# Mutating a minibinder against a CoA-binding domain-containing protein

The starting design was a helical, 77-residue minibinder set against a CoA-binding domain-containing protein from Bacteria candidate phyla.

Target sequence: MSTLALIGASENPESLAFRLFTRLREGGFEVVPINPKYQTIAGAPCFASLSELKTTPEVVIFMVNPKLTLQILPQVVELKIKKVWFQPGTFDDEVLEFCKQNNLKVEHEKCLLIAPITTLETFIQGK

Starting binder: DDADESEEDFDLFMRVRHVLMLAKELPGLMSNDEVREKYEELVNILKKRAEKDENLRKSYNRRSKEMEKMLKKVLSQ

Structure prediction before any mutation:
């Protein structure tokens, strides 16, 4: 079973991050929320960083601004995570260049709140 | 600087962007009164916060240009 990490998860029910977290869980994915600000989100344990996870996530999904995205990406590489998904507004050219130089598999043209949720399964499987 | 925006301000910008992205996929969406009212409510919240916060004001000035460009494209389709 593939585990997803959601960087920038939020407990604010009006936020896009909360909506995405909820949608992914309702879609049957095992999603671990990452945000040092929270202890729990929607009843799930929330972790301060990727390094606190006991299971390496298959995909890291970003819901933070591009500067924070770039600051977190070296940890993705260090943990040998190969797949990243950038929600709209979470990346810039510097982020994409970092991913290219580190041979990460990247999705940055689709939104998980608009596209069918099965799009994520397709991305995970590499087909 | 602009990259130090709060989580809350980033979310507000992304919610505005999300409405515009939906409108791009669904021509005529911005003619719906409920959608347009929600969009304007979010933009107004950002404007009011930008009046009080120097970092958000810089981010707002930069991002508002992008949002206006997206809105023009949506309204012209």
């Amino acid at each position: 079973m593939s585990t997803l990490a959601l960087i920038g998860a939020s407990e604010n029910p009006e936020s896009l991050a909360f909506r995405l977290f909820t949608r992914l869980r309702e879609g049957g994915f095992e999603v671990v929320p990452i945000n040092p600000k929270y202890q729990t989100i929607a009843g799930a344990p929330c972790f301060a960083s990727l390094s606190e996870l006991k299971t390496t996530p298959e995909v890291v999904i970003f819901m933070v601004n591009p500067k924070l995205t770039l600051q977190i990406l070296p940890q993705v590489v260090e943990l040998k995570i190969k797949k990243v998904w950038f929600q709209p507004g979470t990346f810039d050219d510097e982020v994409l260049e970092f991913c290219k130089q580190n041979n990460l598999k990247v999705e940055h043209e689709k939104c998980l709140l608009i596209a069918p949720i099965t799009t994520l399964e397709t991305f995970i499987q590499g087909k | 600087d602009d990259a130090d925006e709060s989580e809350e301000d980033f979310d507000l910008f992304m919610r505005v962007r999300h409405v515009l992205m939906l409108a791009k996929e669904l021509p005529g969406l911005m003619s719906n009164d409920e959608v347009r009212e929600k969009y304007e409510e979010l933009v107004n919240i950002l404007k009011k916060r930008a009046e009080k916060d120097e970092n958000l004001r810089k981010s707002y000035n930069r991002r508002s240009k992008e949002m206006e460009k997206m809105l023009k494209k949506v309204l012209s389709q």

The binder's first helix lay across a site made mostly of loops. At one end, binder Glu7 made polar contacts with target Asn35 and Lys37. In the middle, binder Phe10 rested on target Met63, Val64, Asn65 and Gly89, while binder Asp11 hydrogen-bonded to the backbone of target Leu16. Farther along, binder His18, Met21 and Leu22 gathered around target Ile114.

Nothing was measured in a lab: every structure and outcome here was computed. Each design was built on and compared with the best one so far, called the reference.

## H18Y + S31T

Binder His18 sat against target Leu16, Leu113 and Ile114, while Ser31, in a binder loop, had no lasting contact. This design was predicted to outperform the starting binder, and it became the reference.

Tyr18 kept the same neighbors and Thr31 stayed off the target. A larger ring may suit this hydrophobic patch, but neither mutation was tested alone.

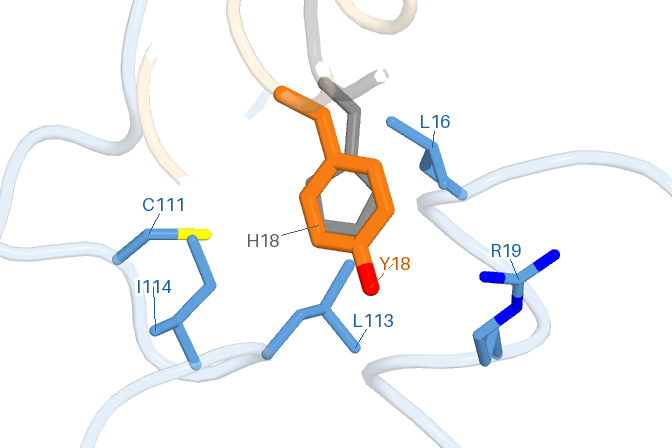
H18Y near target Leu16, Leu113 and Ile114, with the old side chain gray, the new one orange and target residues blue. Here and below, any dashes link polar atoms that lie close in one sampled model; the text counts only contacts that most of the models share.

## E7N + R15Q

Binder Glu7 hydrogen-bonded to target Ser10, Asn35 and Tyr38 and formed a salt bridge with Lys37. Binder Arg15 bonded to the backbone of target Glu14 and touched Leu16, close to the like-charged Arg19. Carrying both mutations, the binder was predicted to bind far worse than the reference.

Gln15 preserved the backbone bond, whereas the shorter, neutral Asn7 lost the polar network. That loss may have contributed, though it need not explain the drop.

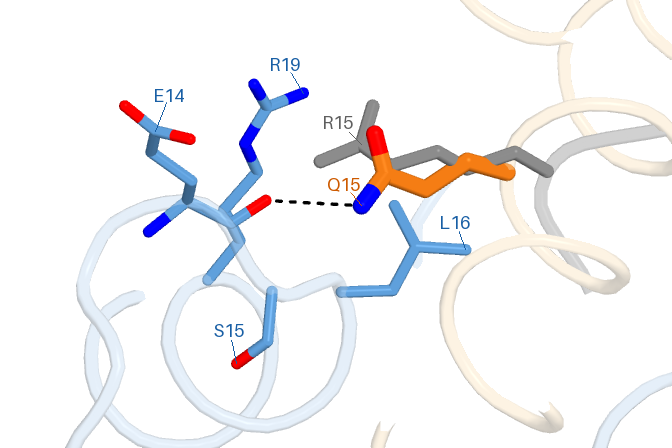
R15Q beside target Glu14, Leu16 and Arg19.

## D1Q + E25V

Binder Asp1 formed a salt bridge with target Lys67, and binder Glu25 only grazed target Ile114. Here, predicted binding was sharply down.

Gln1 made no lasting contact, and Val25 came no closer to gripping Ile114. Removing two acids, one paired with a lysine, may have weakened electrostatic attraction.

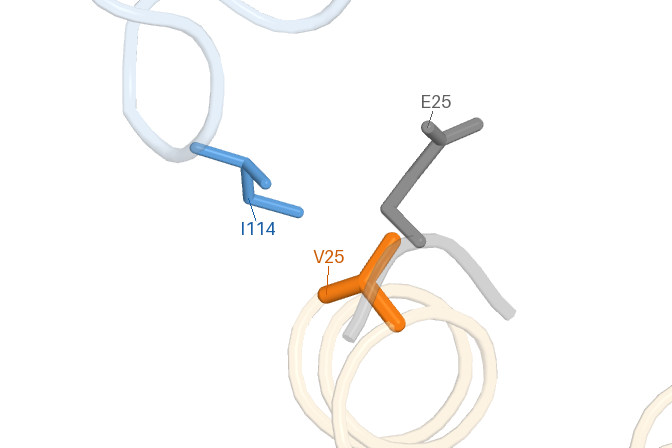
E25V near target Ile114.

## E5K + R63Y

Binder Glu5 hydrogen-bonded to target Asn65, while Arg63, on the binder's third helix, brushed target Asn65 and Pro66. This design underperformed the reference in predicted binding.

Lys5 lost the bond, and Tyr63 only skimmed Pro66. Added positive charge in the binder loop near target Lys67 may have been unfavorable.

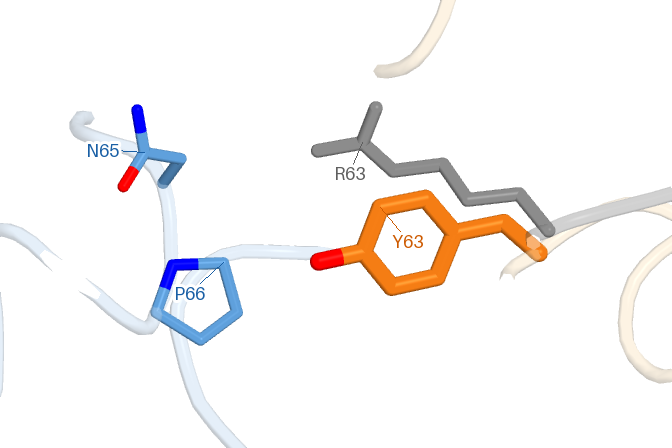
R63Y near target Asn65 and Pro66.

## M14W + R17L

Binder Met14 rested on target Met63, and binder Arg17 on target Pro88 and Gly89. With these mutations, the binder was expected to bind far worse than the reference.

Trp14 reached widely, touching target Leu16, Met63, Gln87, Cys111 and Leu113 and bonding to the Pro88 backbone. However, Leu17 lost Gly89, and binder Met21 lost target Lys110 and Ile114. The bulky indole may have disturbed how the helix sat, despite its added contacts.

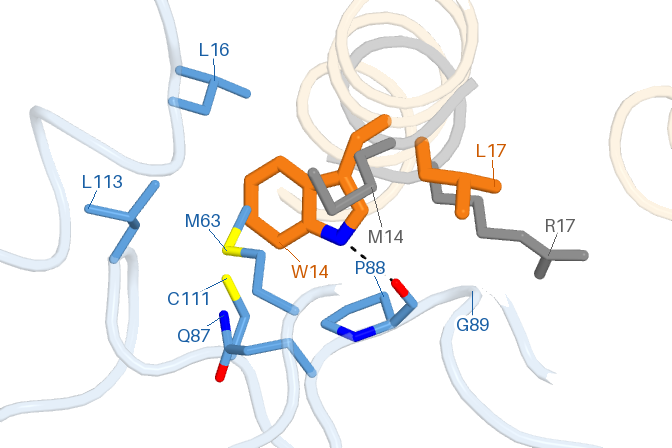
M14W + R17L among target Leu16, Met63, Pro88 and Gly89.

## D1A + R15Y

Binder Asp1 paired with target Lys67, and binder Arg15 contacted target Glu14 and Leu16. The prediction for this pair was weaker binding.

Ala1 could form no salt bridge. Tyr15 kept the Glu14 and Leu16 contacts, but binder Asp11 lost its bond to the Leu16 backbone, and binder Glu7 let go of target Tyr38. These polar losses may have outweighed any relief of repulsion from target Arg19.

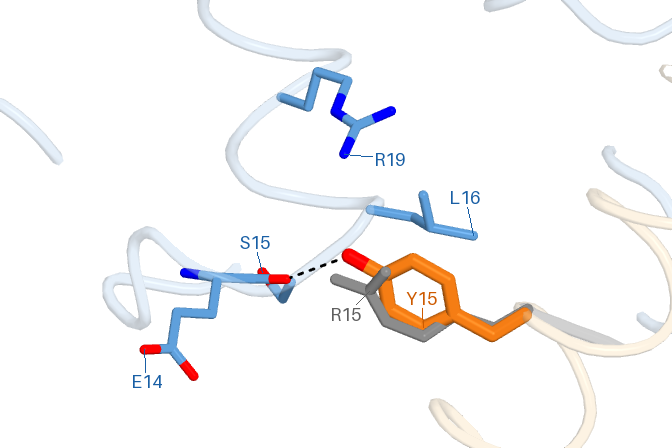
R15Y beside target Glu14, Leu16 and Arg19.

## F10M + D11R

Binder Phe10 lay on target Met63, Val64, Asn65 and Gly89. Binder Asp11 touched target Ser15 and bonded to the Leu16 backbone. This design was predicted to fall far short of the reference.

It could not be placed confidently on the target, so its contacts were unknown. A small carboxylate is well suited to accepting a backbone hydrogen bond, a role that a long, positive arginine probably could not fill. Losing the neighboring ring may have added to the cost.

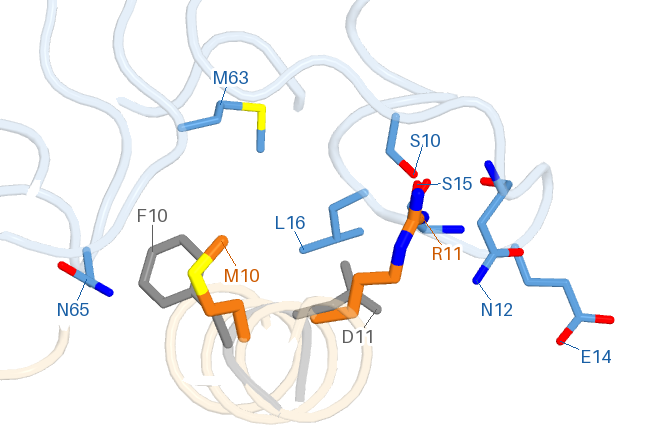
F10M + D11R laid onto the earlier design's pose, near target Ser15, Leu16, Met63 and Asn65.

## E7D + Y18R

Binder Glu7 engaged target Ser10, Asn35, Lys37 and Tyr38, while binder Tyr18 covered target Leu16, Leu113 and Ile114. Carrying this pair, the binder was predicted to bind much more weakly than the reference.

Asp7 kept the Lys37 salt bridge but lost the hydrogen bonds. Arg18 retained the hydrophobic neighbors and bonded to the Leu113 backbone, yet brought positive charge close to target Arg19. That repulsion was a plausible contributor.

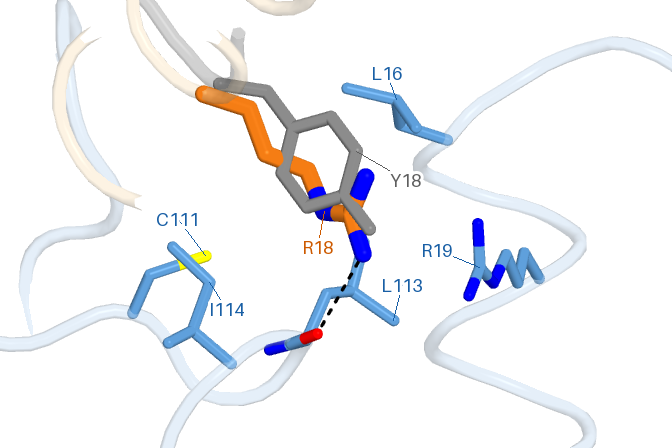
Y18R among target Leu16, Arg19, Leu113 and Ile114.

## E5D + L22Y

Binder Glu5 bonded to target Asn65, and binder Leu22 leaned on target Ile114. Computed binding was down.

The shorter Asp5 lost its contact. Tyr22 still met Ile114, but binder Tyr18 came away from target Leu16, suggesting that a large ring at position 22 may have crowded the patch.

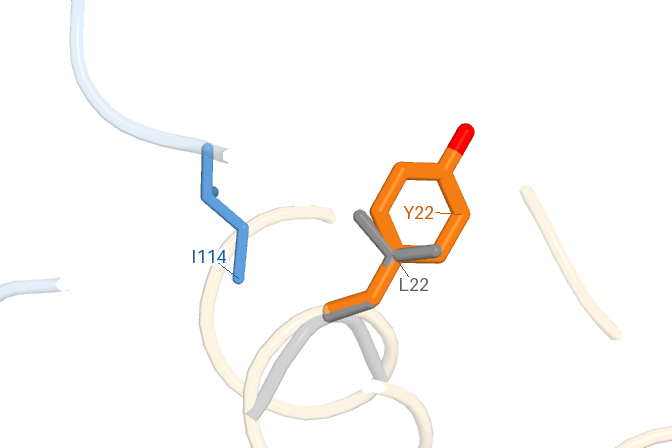
L22Y against target Ile114.

## E5R + F10M

Binder Glu5 bonded to target Asn65, which also supported binder Phe10, along with target Met63, Val64 and Gly89. This design trailed the reference by a wide margin in predicted binding.

Arg5 found no stable partner. Met10 touched target Val64, Asn65 and Thr90 but left Met63 and Gly89. A flexible chain probably covered this surface less well than a flat ring, although the charge reversal could also have mattered.

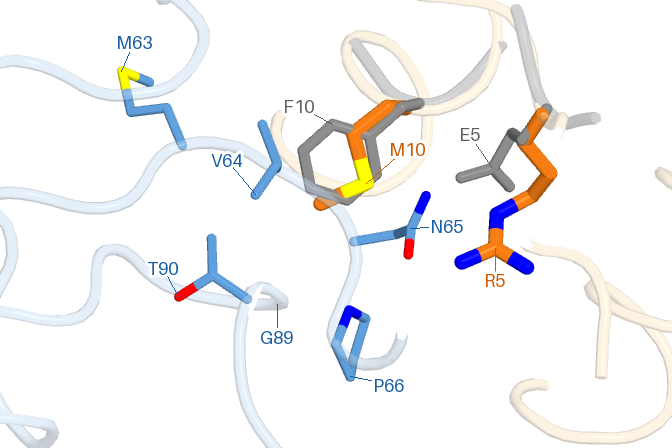
E5R + F10M near target Met63, Val64, Asn65 and Thr90.

## F10V + Y18A

Binder Phe10 covered the target's Met63 loop, and binder Tyr18 the patch of target Leu16, Leu113 and Ile114. With both mutations, the binder was expected to bind worse than the reference.

Val10 reached only Val64, and Ala18 merely grazed target Pro88 and Ile114. Shrinking both rings probably left less hydrophobic surface buried.

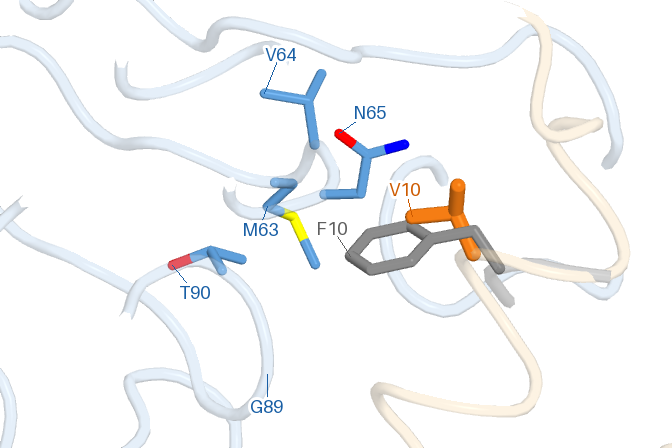
F10V near target Met63, Val64, Asn65 and Gly89.

## R17Y + L22V

Binder Arg17 lay against target Pro88 and Gly89, and binder Leu22 against target Ile114. Predicted binding was sharply up. This design became the reference, carrying H18Y + S31T forward too.

Both new residues kept the old partners. Elsewhere, binder Leu26 reached Ile114 as Met21 left it, Met14 replaced Phe10 on Gly89, and binder Arg63 bonded to the Gly89 backbone. Aromatic rings stack well on proline and glycine, and a smaller valine may have let the helix settle, but the two effects could not be separated.

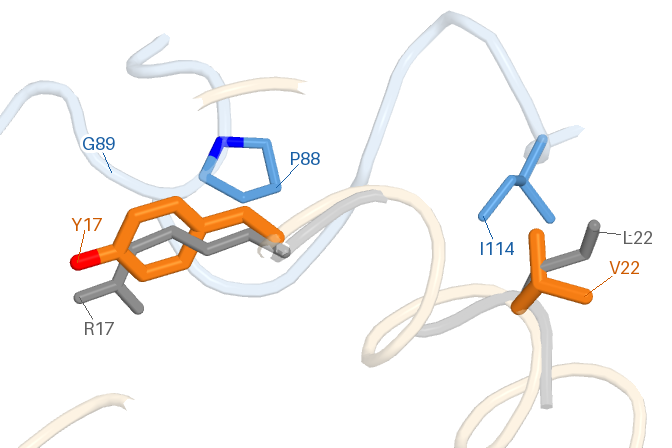
R17Y + L22V against target Pro88, Gly89 and Ile114.

## D2N + I45E

Binder Asp2 touched target Asn65 and Lys67 and made a backbone hydrogen bond with Asn65. Ile45, on the binder's second helix, had no lasting contact. This design roughly matched the new reference in predicted binding.

Asn2 only brushed Lys67, Glu45 stayed off the target, and binder Glu5 lost its Asn65 bond. These loop contacts apparently contributed little here.

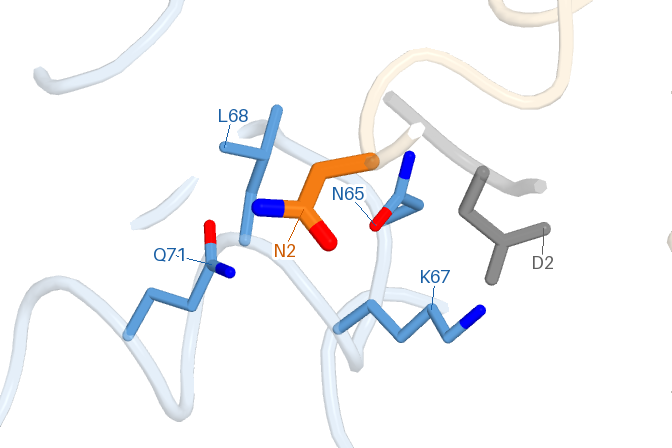
D2N near target Asn65 and Lys67.

## D2P + E7P

Binder Asp2 contacted target Asn65 and Lys67, while binder Glu7 held its network with target Ser10, Asn35, Lys37 and Tyr38. Carrying both prolines, the binder was predicted to bind much like the reference.

Pro2 made no lasting contact, Pro7 only skimmed Lys37, and binder Glu5 lost its bond. The contacts did not explain this tolerance. Proline can suit the start of a helix, or the improved reference may have depended less on this end. Either way, losing Glu7's network was not always costly.

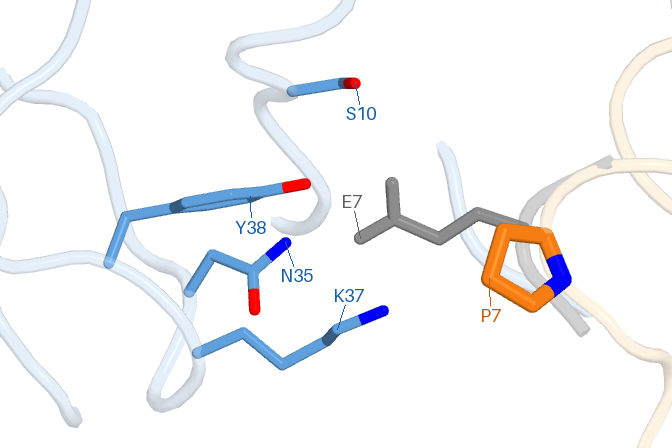
E7P near target Ser10, Asn35, Lys37 and Tyr38.

## D2P + L26M

Binder Asp2 sat by target Asn65 and Lys67, and Leu26, in the loop after the binder's first helix, touched target Ile114. Computed binding was essentially flat.

Pro2 and Glu5 again sat free of the target, and Met26 only grazed Ile114. Both edges of the interface seemed forgiving.

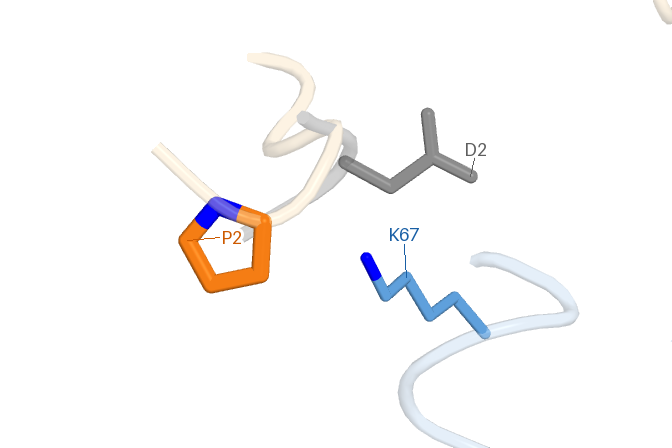
D2P near target Lys67, with the old binder laid onto the new pose.

## Y18H + V22I

Binder Tyr18 covered target Leu16, Leu113 and Ile114, the last shared with binder Val22. This design was predicted to perform about as well as the reference.

His18 and Ile22 kept the same partners. Either ring appeared acceptable in this setting, which cautioned against crediting tyrosine alone for the first design's gain.

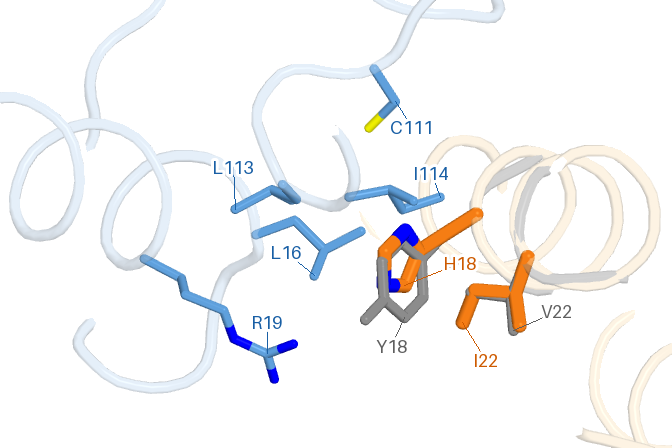
Y18H + V22I around target Leu16, Leu113 and Ile114.

## E5L + D11E

Binder Glu5 bonded to target Asn65, while binder Asp11 touched target Ser15 and bonded to the Leu16 backbone. With this pair, the binder was expected to bind far worse than the reference.

Leu5 lost its contact. Glu11 kept both of Asp11's, but binder Glu7 lost its bonds to target Ser10 and Asn35. Since other designs had shed the Glu5 and Glu7 bonds without penalty, the likelier explanation was that the longer acid strained the fit, though this was not isolated.

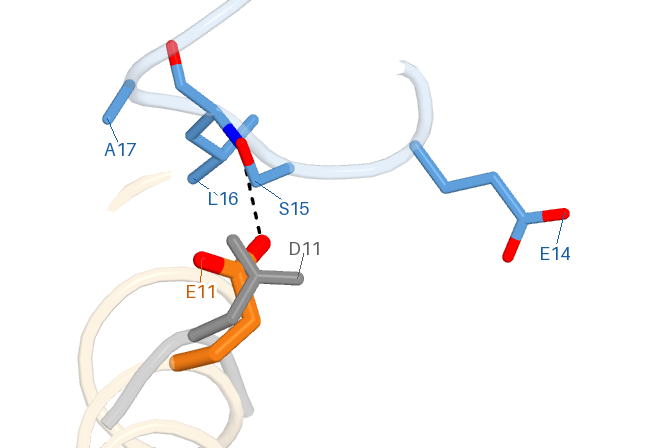
D11E beside target Glu14, Ser15, Leu16 and Ala17.

## What this target wants from a binder

The best design carried R17Y + H18Y + L22V + S31T. It was predicted to bind far better than the start, with a confidently modelled interface.

Final binder: DDADESEEDFDLFMRVYYVLMVAKELPGLMTNDEVREKYEELVNILKKRAEKDENLRKSYNRRSKEMEKMLKKVLSQ

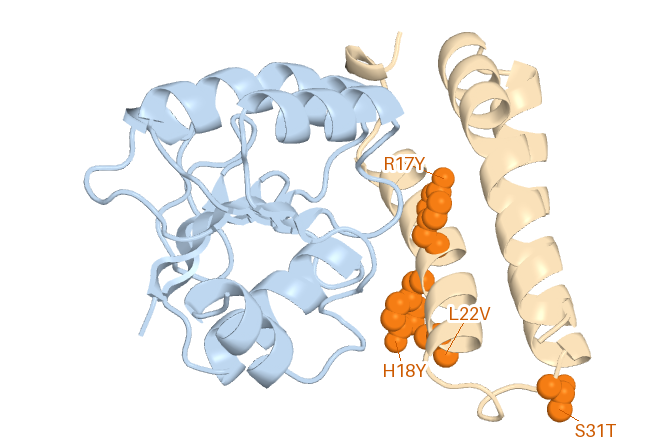
The whole final complex, with the target pale blue, the binder pale orange and side chains that differ from the start as orange spheres.

Because mutations came in pairs, preferences at single positions remained inferences. The predictions favored an interface carried by the binder's first helix: aromatic Phe10 on the target's Met63 loop, short acidic Asp11 at the target Leu16 backbone, and flexible Met14 against target Met63. They also favored tyrosine at binder position 17 over target Pro88 and Gly89, tyrosine or histidine at 18 on the target's hydrophobic patch, and valine or isoleucine at 22 against target Ile114.

Binder positions 2, 26 and 45 tolerated the changes tried. Position 7 accepted proline in the best design, although earlier designs with asparagine or aspartate there fared poorly. Every design that replaced binder Asp1, Glu5 or Arg15 lost predicted binding, so these were safer kept.

The predictions argued against losing the ring at binder position 10, lengthening the side chain at 11, adding bulky rings at 14 or 22, and introducing positive charge near target Arg19 or Lys67.